# Mutating a minibinder against an Omp19 domain-containing protein

The target is an alkaline proteinase inhibitor/outer membrane lipoprotein Omp19 domain-containing protein from Methylobacteriaceae.

Target sequence: MVATGRSSVVGSWNATDAAGSCKVSLSSTPSLDLYKASAAGCGNKDLAKVSAWDFRDGEVYLYQPGGTVTARLRQAGGGLEGALSKSGAQLSMAR

Starting minibinder: SSEEEEKREYERDLNEFQREFQRMIQAGQLNGELVAAARQLLEQFRAAIESDDPESREENYYRADRWFRRRRRR

All structures and binding changes described here are computed predictions, not experimental observations.

## Trial 1

We begin with Glu59→Trp and Arg63→Tyr in the binder's third helix. Glu59 forms a salt bridge with target Arg56, hydrogen-bonds to target Tyr63 and packs against that ring and Val69. Arg63 pairs with target Asp33 and lies against Leu34 and Tyr63.

The variant scores far below the starting design and cannot be docked with confidence. Two salt bridges have been traded for bulky rings, so either lost charge pairing or crowding could be responsible.

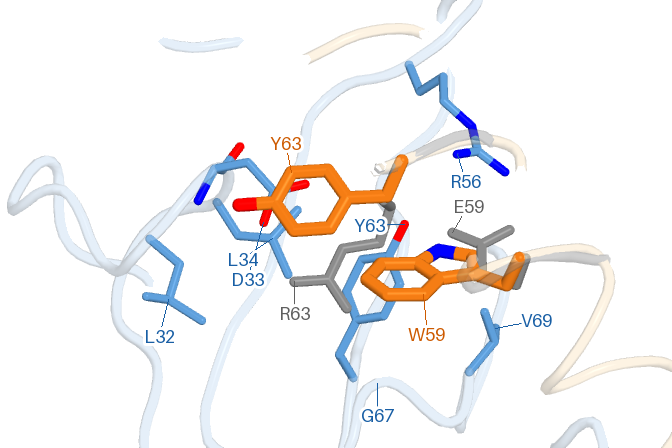
Glu59→Trp and Arg63→Tyr overlaid on the earlier pose near target Asp33, Arg56 and Tyr63, with old side chains gray, new ones orange and target residues blue. Each close-up shows one of several predicted models, with close polar atoms joined by dashes; the text counts only contacts that most of the models share.

## Trial 2

Leu41→His in helix 2 is combined with Arg66→Glu in helix 3. Leu41 rests on target Asp33. Arg66 hydrogen-bonds to the Asp33 backbone and forms salt bridges with both Asp33 and Asp54, though it also sits near the target's positive Arg56.

The pair is predicted to impair binding severely, and no reliable complex emerges. A glutamate facing two aspartates should be repelled, but the histidine may contribute too.

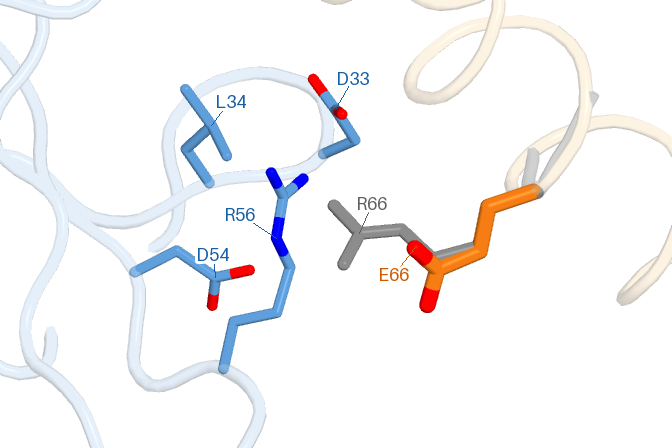
Arg66→Glu superposed on the earlier pose, with target Asp33, Leu34, Asp54 and Arg56.

## Trial 3

Asn31→Ser changes a binder loop residue that has no lasting contact with the target.

The score is essentially unchanged, and the mutation is not kept. Serine does not reach the target either. Elsewhere, binder Asn60 picks up a hydrogen bond to the backbone of target Gly67, with no evident benefit.

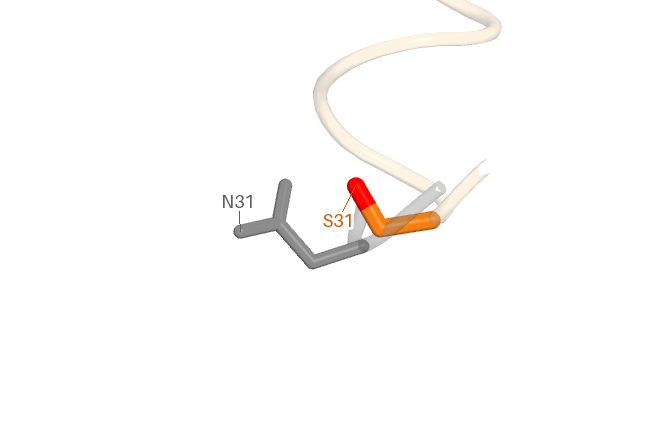
Asn31→Ser, with no target residue near enough to draw.

## Trial 4

Arg63→Val, made alone, replaces the binder side chain that stretches past target Leu34 and Tyr63 and pairs with Asp33.

This design is far inferior by the score, and its placement on the target becomes uncertain. Valine is short, uncharged and a poor helix former. The site probably needs arginine's combination of a long stem for packing and a positive tip for the aspartate.

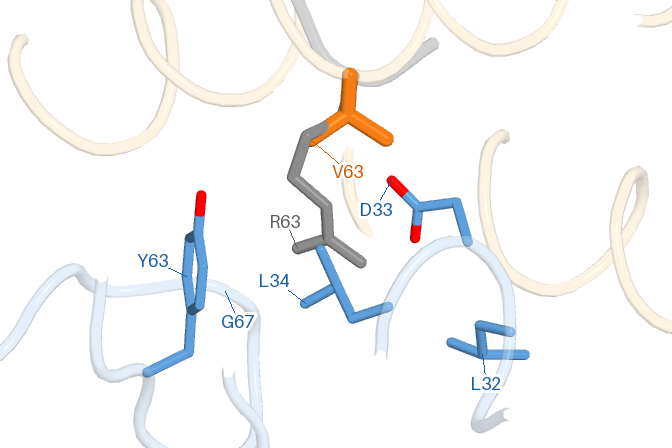
Arg63→Val laid onto the earlier pose, with target Asp33, Leu34 and Tyr63.

## Trial 5

Gln40→Lys and Leu41→Ser alter neighbors in binder helix 2 that lean on target Leu32 and Asp33, respectively.

The variant is predicted to bind much more weakly, with no trustworthy pose. Serine gives up most of leucine's nonpolar surface, which may leave this target loop poorly supported, although its effect cannot be separated from that of the lysine.

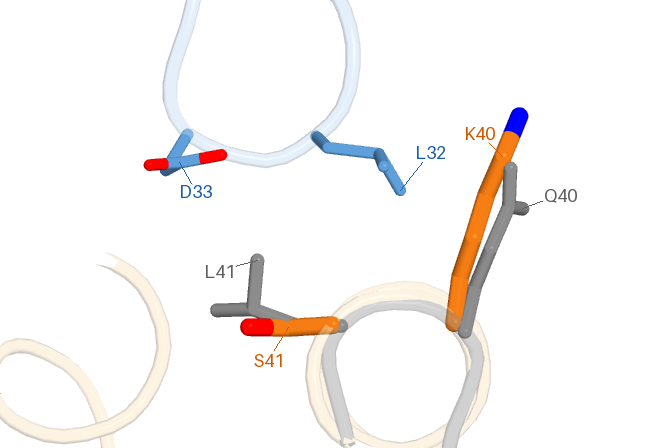
Gln40→Lys and Leu41→Ser overlaid on the earlier pose beside target Leu32 and Asp33.

## Trial 6

Next come Gln44→Leu and Arg63→Trp. Binder Gln44, in helix 2, packs against target Gly66, while Arg63 supplies a salt bridge to Asp33 and contacts with Leu34 and Tyr63.

The design scores far below the start and again lacks a dependable docking arrangement. Losing Arg63 could be sufficient, given the valine result, and a large ring is no substitute for its charge. We learn little about Leu44 itself.

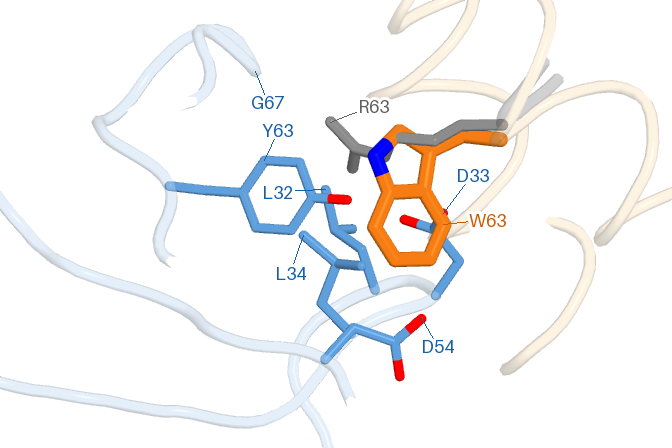
Arg63→Trp superposed on the earlier pose, with target Asp33, Leu34, Asp54 and Tyr63.

## Trial 7

Ser56→Asp and Ala64→Ile both fall in binder helix 3, at positions with no consistent target contact.

Together they are predicted to improve binding, and this becomes the best design so far. Asp56 just grazes target Thr68, and Ile64 stays off the interface. Aspartate may suit the start of the helix, where negative charge is generally favorable, or isoleucine may firm up the binder's own packing. Neither is tested alone.

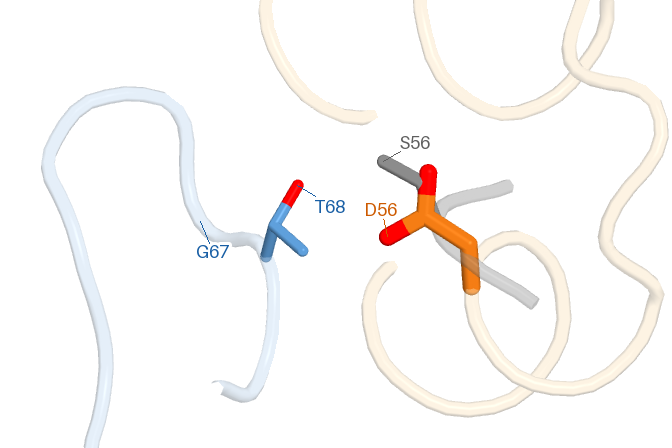
Ser56→Asp beside target Gly67 and Thr68.

## Trial 8

Tyr62→Thr replaces the helix 3 ring that lies against target Arg56.

Against the best design so far, the variant is greatly inferior by the score, and its binding mode is unresolved. An aromatic face is a good partner for arginine's flat, charged end. Threonine keeps a hydroxyl but has neither the ring nor the reach, which probably explains the loss.

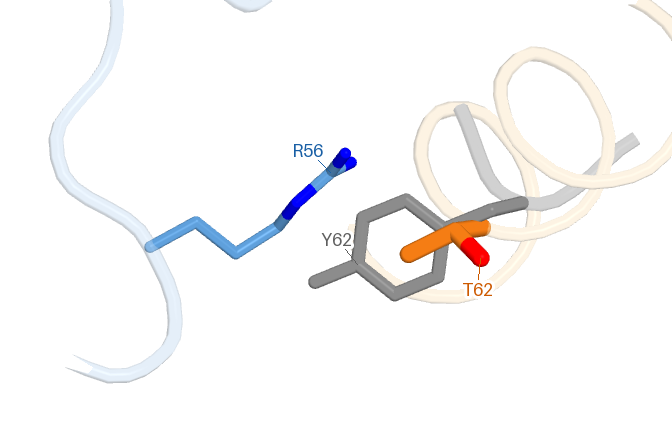
Tyr62→Thr next to target Arg56.

## Trial 9

Glu11→Gly and Phe21→His are both in binder helix 1, and neither original residue engages the target.

The double mutant scores above the best design so far and takes its place. The new residues also stay clear of the target. The only interface change is that binder Arg66 is once more close to target Arg56, hardly an attraction, so the contacts do not explain the gain.

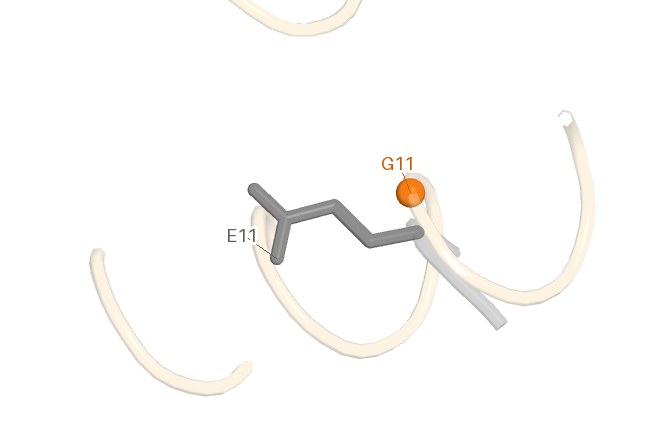
Glu11→Gly, with no target residue within drawing distance.

## Trial 10

Leu41→Glu puts an acid in place of the binder leucine that packs against target Asp33.

The mutation is predicted to impair binding drastically, and the complex can no longer be placed reliably. It removes nonpolar packing and probably brings two negative charges together. Histidine and serine at this position also appeared in much poorer designs, which is consistent with a need for a hydrophobic side chain.

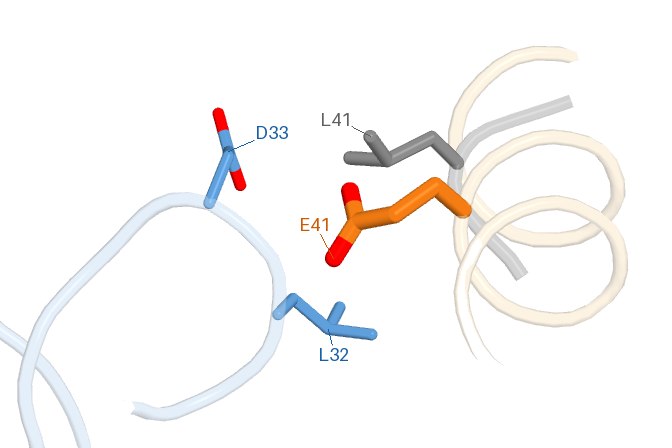
Leu41→Glu laid onto the earlier pose, with target Leu32 and Asp33.

## Trial 11

Gln40→Leu makes the binder residue resting on target Leu32 more hydrophobic.

The variant is predicted to bind more weakly than the best design so far. Leu40 still touches Leu32 and gains no further partner. Pairing two leucines looks attractive, but this position may be too exposed to reward it; the contacts alone offer no explanation.

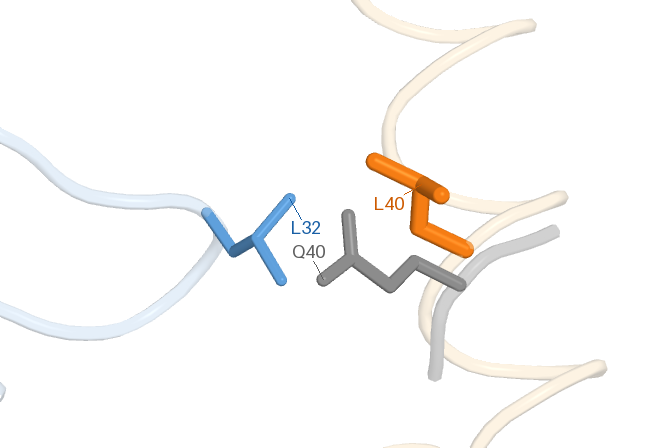
Gln40→Leu against target Leu32.

## Trial 12

Gln40→Ser and Glu59→Asp shorten two binder side chains. Gln40 contacts target Leu32, and Glu59 contacts target Arg56, Tyr63 and Val69.

The variant scores about level with the best design so far and is not adopted. Ser40 still meets Leu32, and Asp59 preserves the salt bridge, the hydrogen bond and the packing. Binder Arg66 is no longer close to target Arg56. Unless opposing effects cancel, neither position seems to need its original length.

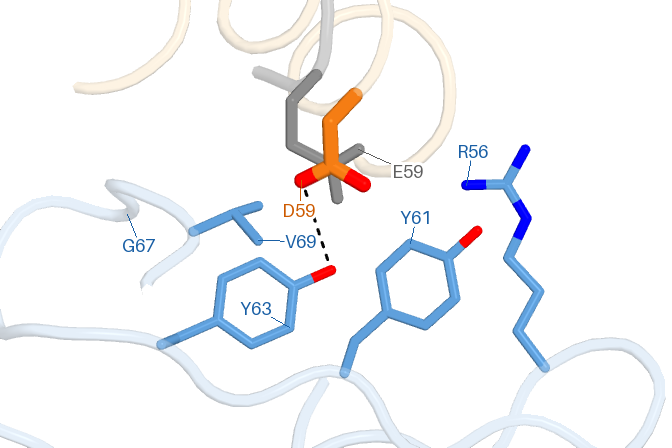
Glu59→Asp among target Arg56, Tyr61, Tyr63 and Val69.

## Trial 13

Gln44→Asp replaces the neutral binder amide lying against target Gly66 with a shorter, charged group.

The design falls far below the best so far in score. Asp44 retains the Gly66 contact, and binder Arg66 again loses its proximity to target Arg56, so the contacts say little about the drop. Plausibly the carboxylate gives up water against a glycine loop that offers no positive partner, and aspartate is also less comfortable within a helix.

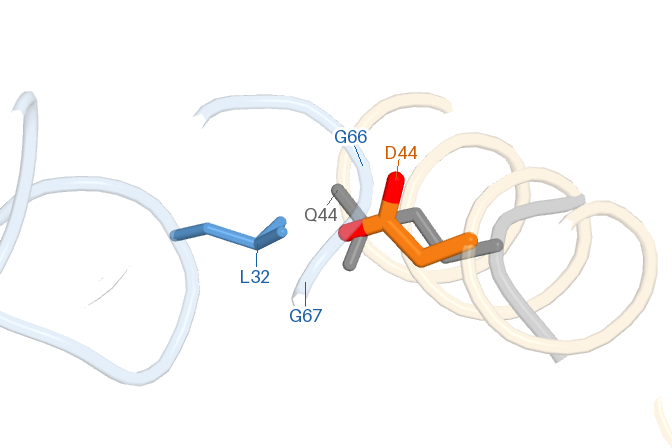
Gln44→Asp near target Leu32, Gly66 and Gly67.

## Trial 14

Glu59→Ala removes the binder carboxylate that pairs with target Arg56 and hydrogen-bonds to Tyr63, along with much of the side chain that packs on Tyr63 and Val69.

The mutant is superior by the score and is carried forward. Ala59 nestles against target Tyr61 and Tyr63. Binder Leu41 now also reaches target Leu32, binder Asp53 forms a salt bridge with Lys86, and binder Glu55 packs against Val69. Binder Arg66 is no longer near target Arg56.

A methyl group probably lets the helix settle onto the tyrosines without the cost of burying a charge. The old salt bridge is evidently dispensable.

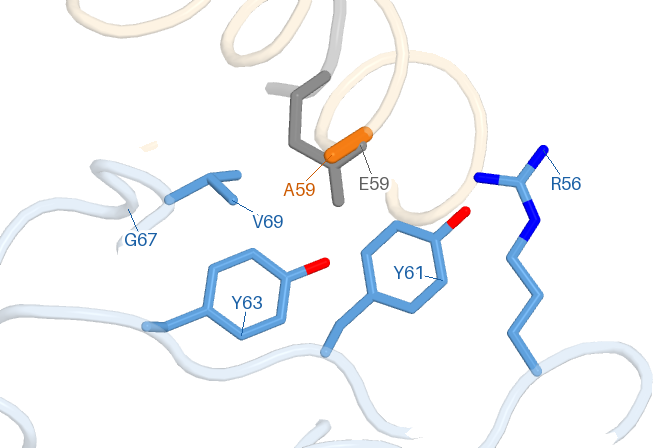
Glu59→Ala with target Arg56, Tyr61, Tyr63 and Val69.

## Trial 15

Tyr61→Asn in binder helix 3 is paired with Arg74→Gln at the C terminus. Neither residue has a persistent target contact.

The combination is predicted to impair binding and is set aside. The replacements make no steady contacts either, so the cause is presumably indirect. Losing the tyrosine ring might loosen the binder's fold, but the terminal mutation cannot be excluded.

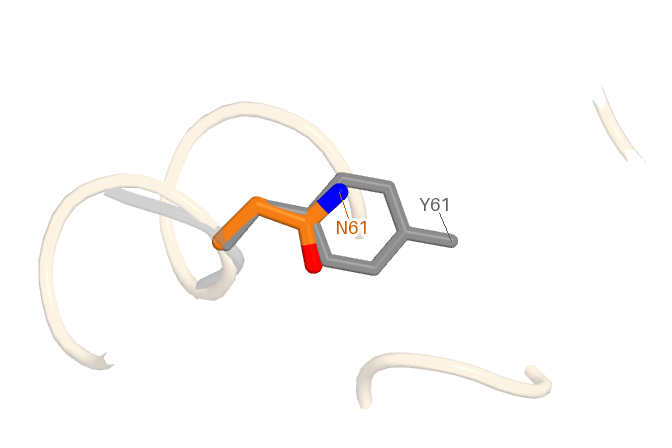
Tyr61→Asn in the binder, with no target residue close enough to show.

## Trial 16

Glu43→Ala trims a binder helix 2 residue that does not engage the target.

The score hardly moves, and Glu43 stays. Alanine makes no contact either. Both residues suit a helix, and this position appears indifferent to the charge.

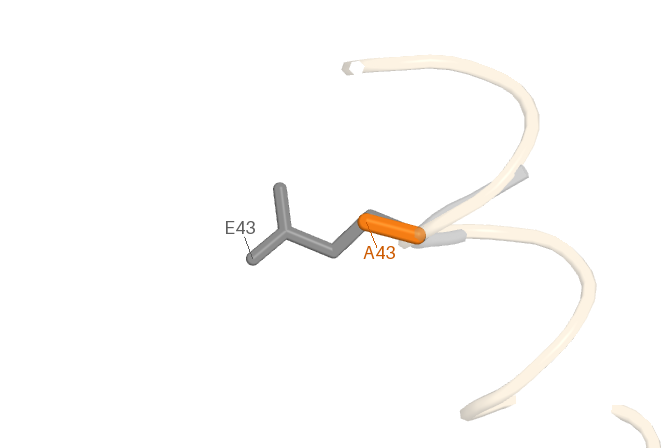
Glu43→Ala, with no nearby target residue to draw.

## Trial 17

Gln26→Ala changes a binder helix 1 residue away from the interface, while Gln44→Phe changes the one that meets target Gly66.

This variant is inferior by the score to the best design so far. Phe44 touches both Gly66 and Leu32, and Ala26 makes no contact, but binder Glu55 loses its packing against target Val69. The ring may nudge the binder out of its preferred position, though Ala26 could share the blame.

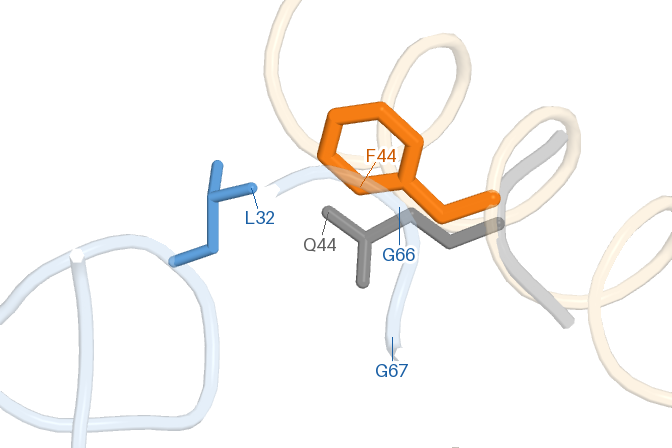
Gln44→Phe beside target Leu32, Gly66 and Gly67.

## Trial 18

Ala37→Gln lengthens a binder helix 2 side chain that only brushes target Leu32.

The variant is predicted to bind much more tightly and becomes the best design so far. Gln37 now packs properly against Leu32. Farther off, binder Asp53 adds a hydrogen bond to target Ser85 and packing against Lys86, while binder Glu55 exchanges its hydrogen bond to Ser85 for a salt bridge with target Arg72.

Glutamine probably fills a gap with its methylene groups while leaving the amide solvated. The distant changes suggest that the whole binder also seats a little differently.

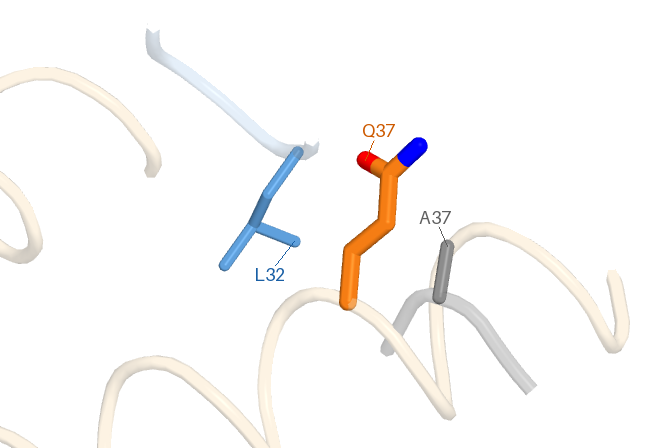
Ala37→Gln against target Leu32.

## Trial 19

Asp56→Tyr revisits a binder residue that by now packs against target Thr68, hydrogen-bonds to the Val69 backbone and forms a salt bridge with Lys86.

The mutant scores below the best design so far. Tyr56 packs on target Gly67 and Thr68 and hydrogen-bonds to the Gly66 backbone, and binder Glu55 gains contacts with Arg72 and Ser85. However, the link from position 56 to Lys86 is gone, and binder Asp53 lets go of both Ser85 and Lys86. The added packing apparently cannot repay the loss of this polar network.

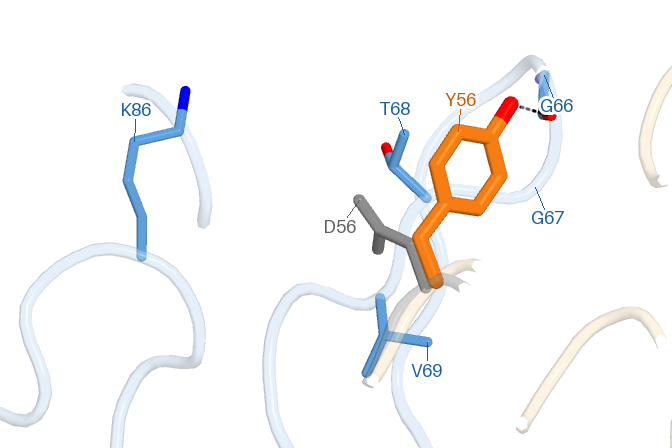
Asp56→Tyr with target Gly66, Gly67, Thr68, Val69 and Lys86.

## What this target wants from a binder

The best design overall is that of trial 18, carrying Glu11→Gly, Phe21→His, Ala37→Gln, Ser56→Asp, Glu59→Ala and Ala64→Ile. It scores far above the start, and its interface is predicted with confidence.

Final sequence: SSEEEEKREYGRDLNEFQREHQRMIQAGQLNGELVAQARQLLEQFRAAIESDDPEDREANYYRIDRWFRRRRRR

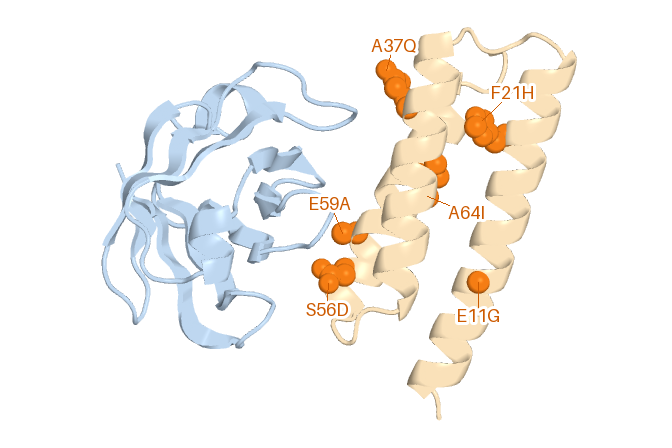
The final complex, with the target pale blue, the binder pale orange and side chains that differ from the start as orange spheres.

The predictions favor a binder whose third helix matches the target's charges. Binder Arg63 and Arg66 serve the acidic patch, both pairing with target Asp33 and Arg66 also with Asp54. At the other end, binder acids meet target bases: Asp53 and Asp56 with Lys86, Glu55 with Arg72, and Glu58 with Arg56. Between these groups, the preference is for a small residue, Ala59, against target Tyr61 and Tyr63, and an aromatic one, Tyr62, against target Arg56. Binder Asn60 adds a hydrogen bond to the target's Gly67 backbone.

On helix 2, the predictions favor Gln37 reaching target Leu32, a hydrophobic Leu41 covering Leu32 and Asp33, a neutral polar residue at 40, and glutamine at 44 beside target Gly66.

They disfavor acids at binder positions 41 and 44, replacing either interface arginine, and losing the Tyr62 ring. Added hydrophobic bulk is no shortcut either: designs with leucine at 40, phenylalanine at 44 or tyrosine at 56 all score lower, even where the new side chain touches more of the target.